Client: What is the target?

Consultant: It is TilS, the tRNA lysidine(34) synthetase, from Terrabacteria group bacteria, possibly just one domain of it.

Client: These are the sequences.

Target: MENNNNVCRLLRNDYIEPLYIRTRKHGDKICSKGMTGHQKVKDIFIDKKIPMKDRDLWPIVVDATDTIIWIPGIKKSKIDKSNKEKYDIILKYY

Starting nanobody: QVQLVESGGGLVQPGRSLRLSCAASGYDVSDFGGAWYRQAPGKQRELVASITRDGRTNYADSVKGRFTISRDNGKNTVYLQMNSLKPEDTAVYYCNVGASSYWGQGTQVTVSS

Here is the predicted structure of the unmutated complex.
Amino acid sequence: MENNNNVCRLLRNDYIEPLYIRTRKHGDKICSKGMTGHQKVKDIFIDKKIPMKDRDLWPIVVDATDTIIWIPGIKKSKIDKSNKEKYDIILKYY
Amino acid sequence: QVQLVESGGGLVQPGRSLRLSCAASGYDVSDFGGAWYRQAPGKQRELVASITRDGRTNYADSVKGRFTISRDNGKNTVYLQMNSLKPEDTAVYYCNVGASSYWGQGTQVTVSS
């Protein structure tokens, strides 16, 4: 329960400004926190049982290289910091 | 596991060129963007160049026109071609891939007479 995917904490040196929000693209992958590799966004949506009608509307936070940082409410990338670690910005999903 | 190995650095005279390589494993360069950063002694790490997954590039003003980022998906490698090198380009150069906390060891570039 305390996986708090509604909050993402970042150091500025770990991403390339600006951050922006888009919807998913074909072939999207995220380097998920707690894993050694990456996961397809398609598979994450399936595993989380996100309704098909919501998948193309779901917000995805990316950096200037179009690399996925955070799928709000769903999955955080390896660059997410805990509340006990140093961070420069905090992003929240309501 | 993701591993990044930077290479191609060295000591060169001003006006010369170097080509840096970032070989990736456990990670597919075609699926993510990449970037080159540099850090000079006593300074913060700064972005030098970036490339998106679909190939769009961006450069720091200080290197624009002189440096070119590229990639070879077949070799799973990101490159930085550095032309017309200046003493102020002296730094350790690092690659980063996919907005990850993984950084390579860096490769030293020294531009000096």
């Amino acid at each position: 329960m305390e996986n708090n995917n509604n909050v993402c904490r970042l150091l500025r040196n770990d991403y390339i400004e600006p951050l922006y929000i888009r919807t998913r693209k074909h072939g999207d992958k995220i380097c998920s926190k707690g894993m050694t590799g990456h996961q397809k966004v398609k598979d994450i949506f399936i595993d989380k049982k996100i309704p098909m009608k919501d998948r193309d509307l779901w917000p995805i936070v990316v950096d200037a290289t179009d690399t996925i940082i955070w799928i709000p409410g769903i999955k955080k990338s390896k660059i997410d910091k805990s509340n006990k670690e140093k961070y420069d910005i905090i992003l929240k999903y309501y | 596991q993701v591993q990044l190995v930077e290479s191609g650095g060295g000591l060169v005279q001003p006006g010369r060129s170097l080509r840096l390589s970032c070989a990736a494993s456990g990670y597919d360069v075609s699926d993510f963007g990449g970037a080159w950063y540099r850090q000079a002694p006593g300074k913060q790490r700064e972005l030098v160049a970036s490339i998106t997954r679909d190939g769009r590039t961006n450069y720091a003003d200080s290197v624009k026109g002189r440096f070119t980022i590229s990639r070879d998906n077949g070799k799973n490698t990101v490159y930085l071609q550095m032309n017309s090198l200046k003493p102020e380009d002296t730094a350790v150069y690092y690659c980063n891939v996919g907005a990850s906390s993984y950084w390579g060891q860096g490769t030293q570039v020294t531009v000096s007479s």

What is the site like?

Consultant: It is mostly loops, mixing charged residues such as Asp28, Lys29 and Asp66 with nonpolar ones such as Ile16 and Cys31. Numbering is sequential along each chain, with no antibody scheme. Every structure and effect here is computed, and none is confirmed by experiment.

Client: What does the mutation D31N do in CDR1?

Consultant: It is predicted to diminish binding. The binder's Asp31 packs against target Lys29 and forms a salt bridge with it. Asparagine is similar in size but neutral, and the candidate has no reliable pose, so the charge probably matters.

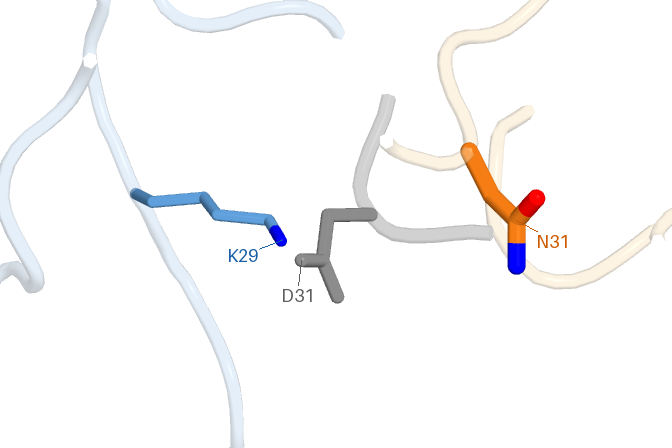
D31N beside target Lys29, with the old side chain gray, the new one orange and target residues blue. Each close-up shows one of several predicted models, with close polar atoms joined by dashes; the text counts only contacts that most of the models share.

Client: And T52Y, in CDR2?

Consultant: This candidate is predicted to bind more weakly. Thr52 rests against target Thr65 and Asp66, whereas tyrosine yields no trustworthy placement. Its long aromatic side chain may not fit there.

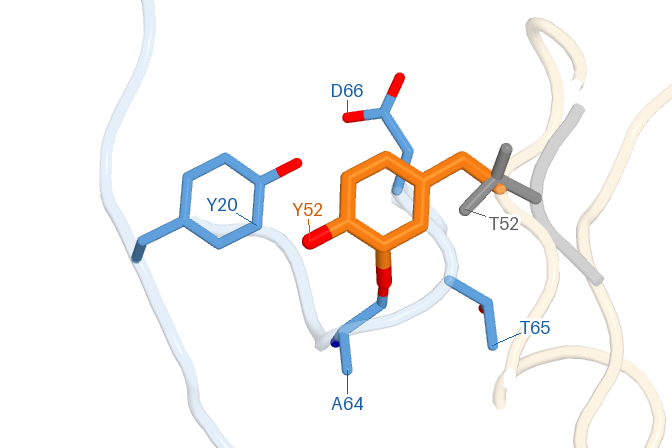
T52Y with target Tyr20, Ala64, Thr65 and Asp66.

Client: What about T52H?

Consultant: It is predicted to boost binding, and becomes the running best. Histidine keeps both contacts, perhaps filling the space better with its compact polar ring. Binder Val2, Tyr27 and Arg53 gain contacts with target Thr36, His38 and Asp66, respectively, while binder Tyr37 leaves target Ile16 and Ala99 leaves target Thr67.

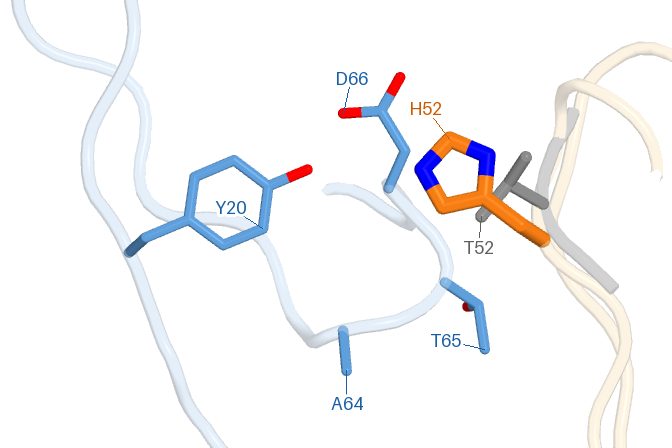
T52H with target Tyr20, Ala64, Thr65 and Asp66.

Client: How does G26T fare in CDR1?

Consultant: Predicted binding is essentially unchanged, so the running best stays. Glycine grazes target His38 and threonine grazes target Thr36, suggesting a peripheral position.

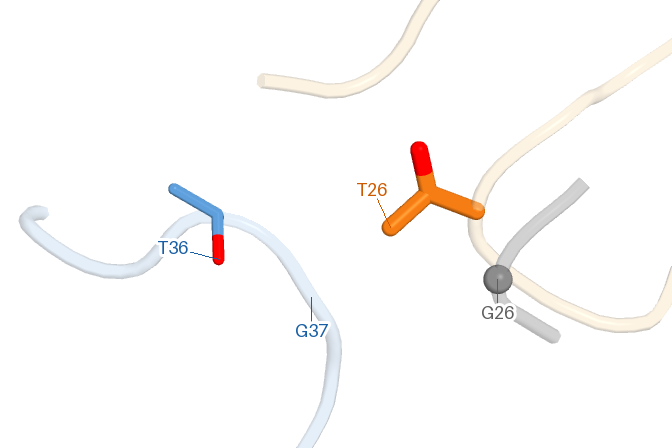
G26T near target Thr36 and Gly37.

Client: And S100E, in CDR3?

Consultant: It is computed to be neutral and is not kept. Serine only brushes target Lys78 and Ile79, while glutamate forms a salt bridge with Lys78. That gain may be offset as binder Val2 loses its backbone hydrogen bond to target Thr36 and Ala99 comes off target Ile79.

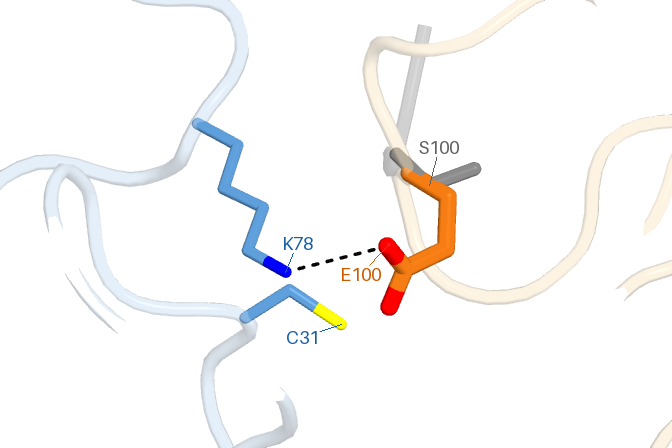
S100E with target Cys31 and Lys78.

Client: What happens with R53Y in CDR2?

Consultant: It is predicted to destabilize the complex greatly. Although close to the target's positive Arg22, Arg53 forms salt bridges with target Asp28 and Asp66 and hydrogen bonds to the backbone of target His26 and Thr65. Tyrosine cannot supply the charge, which likely explains why no dependable pose emerges.

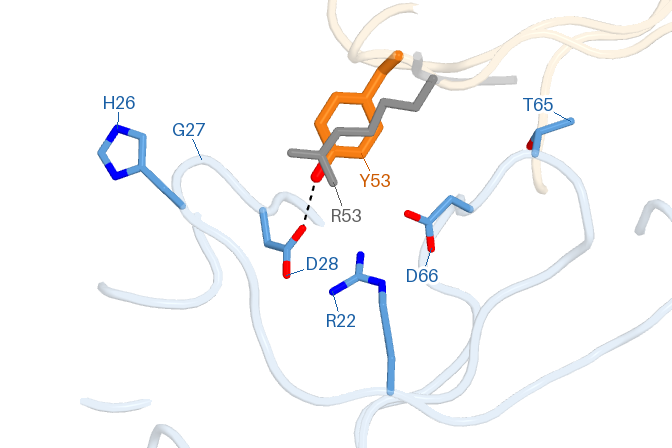
R53Y among target Arg22, His26, Asp28, Thr65 and Asp66.

Client: What does H52W do?

Consultant: Binding is predicted to be far weaker. Histidine's packing on target Thr65 and Asp66 gives way to an uncertain pose. Taken with tyrosine, this suggests room for a small ring only.

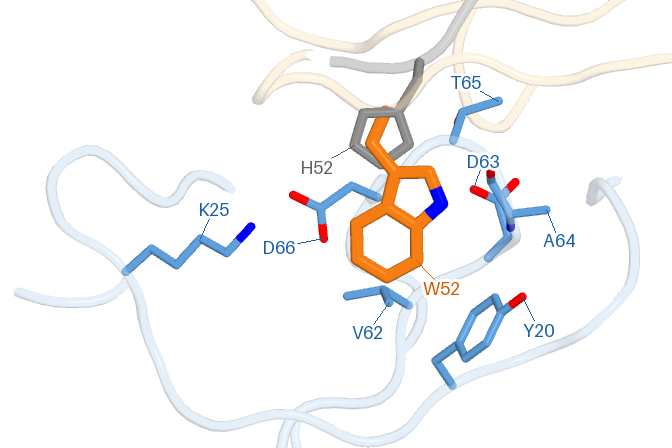
H52W with target Tyr20, Asp63, Ala64, Thr65 and Asp66.

Client: And A99S, in CDR3?

Consultant: It is predicted to leave binding about level, and is not adopted. Alanine packs on target Ile79, while serine only skims target Asp14, Thr67 and Ile79. Binder Ser100 gains packing on Asp14 and Val2 loses its bond to target Thr36, so the changes may cancel.

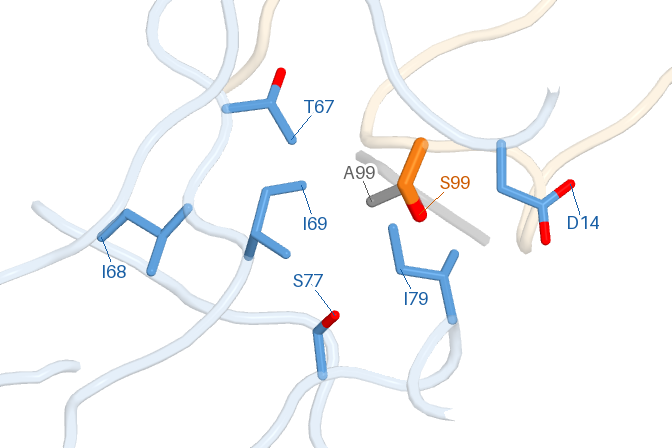
A99S with target Asp14, Thr67, Ile69 and Ile79.

Client: What about G34S in CDR1?

Consultant: It is predicted to stabilize the complex greatly, giving a new running best. Glycine lightly touches target Thr65, and serine has no consistent target contact. Elsewhere, binder Ala99 regains target Thr67 and Tyr102 hydrogen-bonds to the backbone of target Thr36, while Val2 and Tyr27 lose their hold. The benefit is probably indirect, with serine perhaps steadying a backbone that glycine leaves flexible.

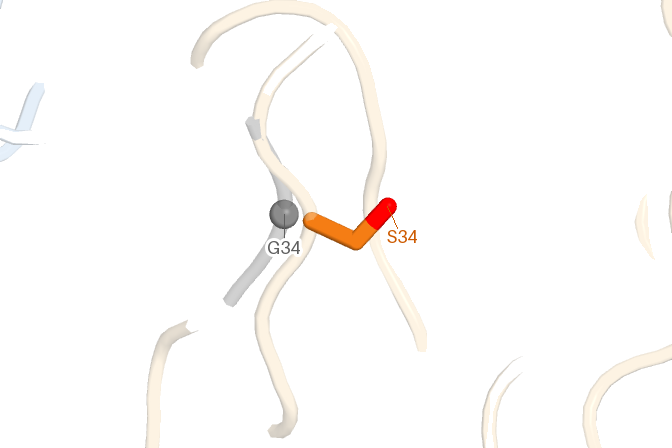
G34S, with no target residue close enough to be drawn.

Client: How does S50D do in CDR2?

Consultant: It is computed to be highly unfavorable. Serine just reaches target Ile16 and Thr65, and aspartate packs against both. The extra contact likely comes at the cost of burying a negative charge with no positive partner.

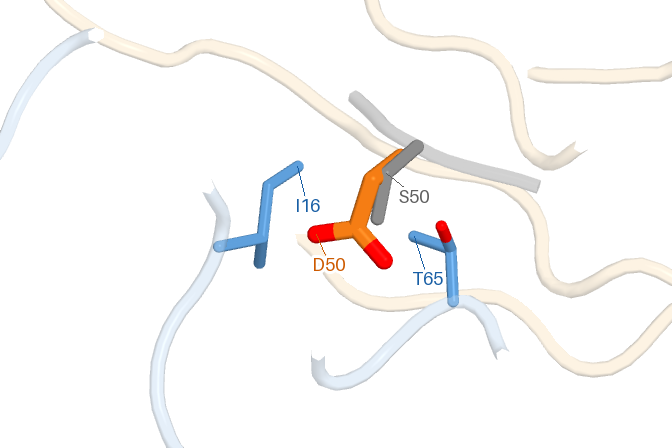
S50D with target Ile16 and Thr65.

Client: And A99I?

Consultant: It is predicted to diminish binding. Alanine now packs on target Tyr15 and Thr67. Isoleucine keeps Thr67 but trades Tyr15 for Ile79, so its branched bulk may shift how CDR3 sits.

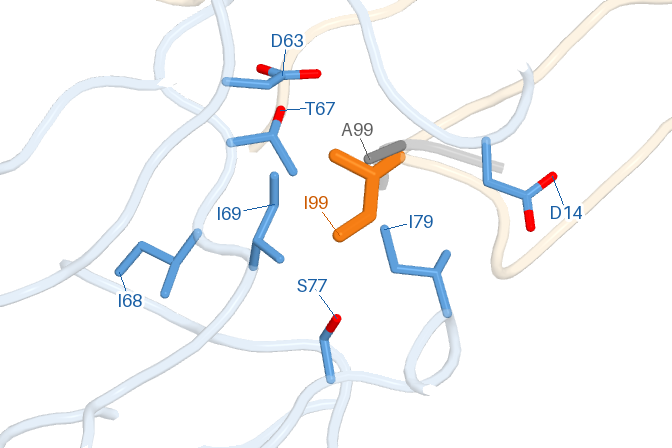
A99I with target Asp14, Thr67, Ile69 and Ile79.

Client: What does Y27F do in CDR1?

Consultant: This candidate is predicted to bind more tightly and becomes the running best. The mutation removes only a hydroxyl. Either ring just grazes target His38, and binder Tyr102 loses its hydrogen bond to target Thr36, so the contacts do not explain the gain.

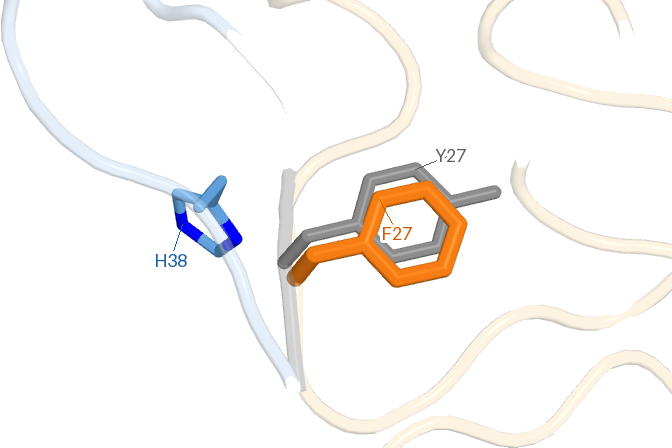
Y27F beside target His38.

Client: What about A99I with Phe27 in place?

Consultant: Again it is computed to be unfavorable. The same exchange of target Tyr15 for Ile79 occurs, with Thr67 retained, supporting the idea that a small side chain suits this position.

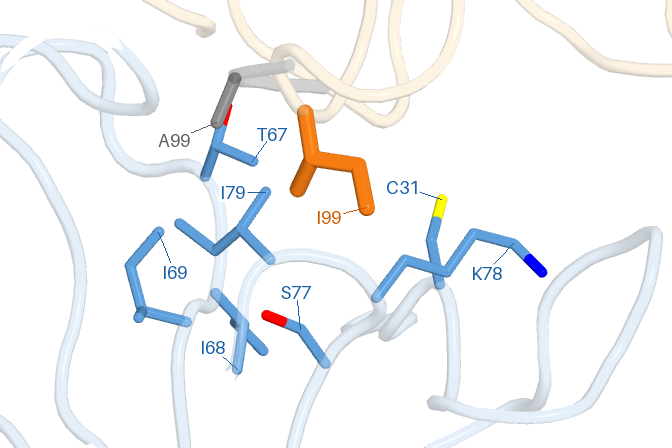
A99I with target Cys31, Thr67, Lys78 and Ile79.

Client: And S100Y?

Consultant: It is predicted to destabilize the complex. Ser100 now packs on target Asp14 and hydrogen-bonds to its backbone. Tyrosine packs on target Asn13 and Asp14 but gives up that bond, and binder Ala99 loses target Tyr15. A new hydrogen bond from binder Tyr102 to target His38 apparently does not compensate.

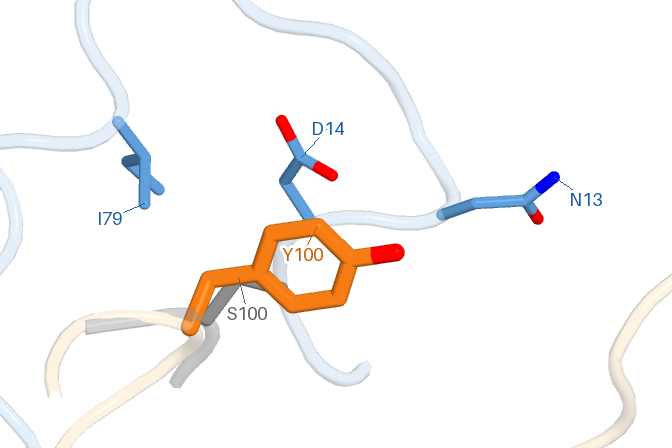
S100Y with target Asn13, Asp14 and Ile79.

Client: How does R53H fare?

Consultant: It is predicted to diminish binding sharply, with no credible pose. Histidine is shorter than arginine and mostly uncharged, so it probably cannot bridge target Asp28 and Asp66.

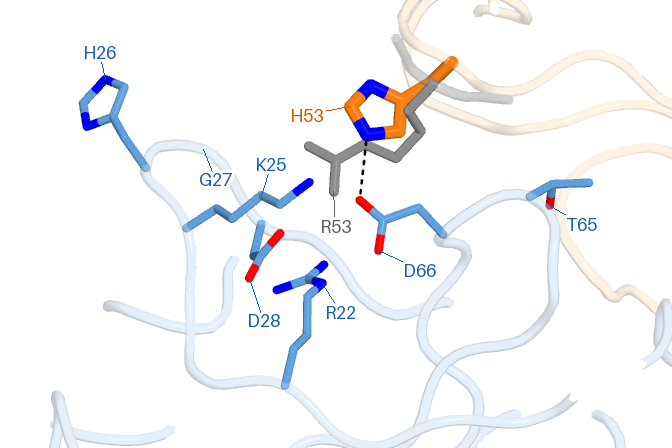
R53H among target Arg22, Asp28, Thr65 and Asp66.

Client: What about G33W in CDR1?

Consultant: The candidate is predicted to bind far more weakly. Gly33 hydrogen-bonds through its backbone to target Thr67, and with tryptophan the pose becomes unreliable. Such a close approach likely leaves no room for a large ring.

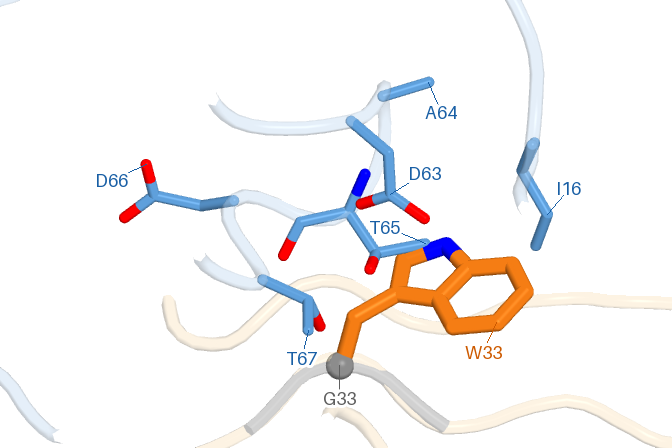
G33W laid onto the earlier design's pose, with target Ile16, Asp63, Thr65, Asp66 and Thr67.

Client: And I51P, in CDR2?

Consultant: It is computed to be strongly unfavorable. Isoleucine brushes target Thr65 and proline brushes Ala64 as well, but their neighbors change more. Binder His52 moves from target Thr65 and Asp66 to Ala64. Arg53 loses its salt bridge with target Asp28, gaining contacts with target Tyr20 and Ala64. Proline's rigid backbone probably distorts CDR2.

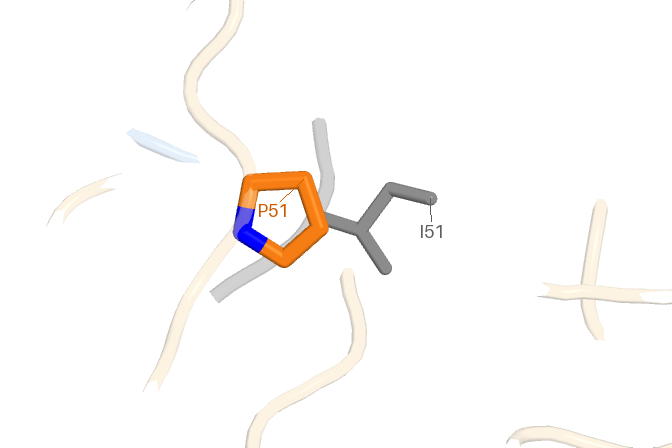
I51P, with no target residue near enough to be drawn.

Client: Which design is best overall?

Consultant: The one carrying Y27F/G34S/T52H, which is predicted to bind far more tightly than the start, with a confidently modelled interface.

Its sequence is: QVQLVESGGGLVQPGRSLRLSCAASGFDVSDFGSAWYRQAPGKQRELVASIHRDGRTNYADSVKGRFTISRDNGKNTVYLQMNSLKPEDTAVYYCNVGASSYWGQGTQVTVSS

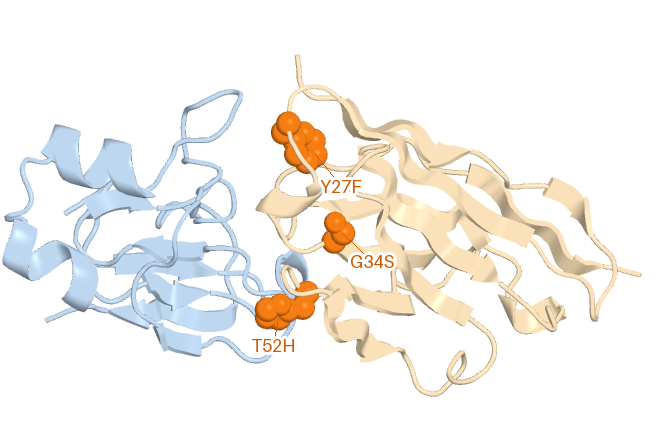
The whole final complex, with the target pale blue, the binder pale orange and side chains that differ from the start as orange spheres.

Client: What does this target want from a binder?

Consultant: The predictions favor two charged anchors: aspartate at binder position 31 for target Lys29, and arginine at 53 for target Asp28 and Asp66. They favor compact residues at close contacts: His52 against target Thr65 and Asp66, Gly33 at Thr67, Ala99 against Tyr15 and Thr67, and Ser100 at Asp14.

Binder Phe32 packs on target Lys29, Cys31 and His38, Leu47 on Ile16, Ser101 on Cys31, and Tyr102 on Cys31 and Lys78, though no candidate varies these. Serine at 34 and phenylalanine at 27 are favored despite little direct contact.

The predictions argue against neutralizing either anchor, large aromatics at binder positions 33, 52 and 100, isoleucine at 99, aspartate at 50 and proline at 51.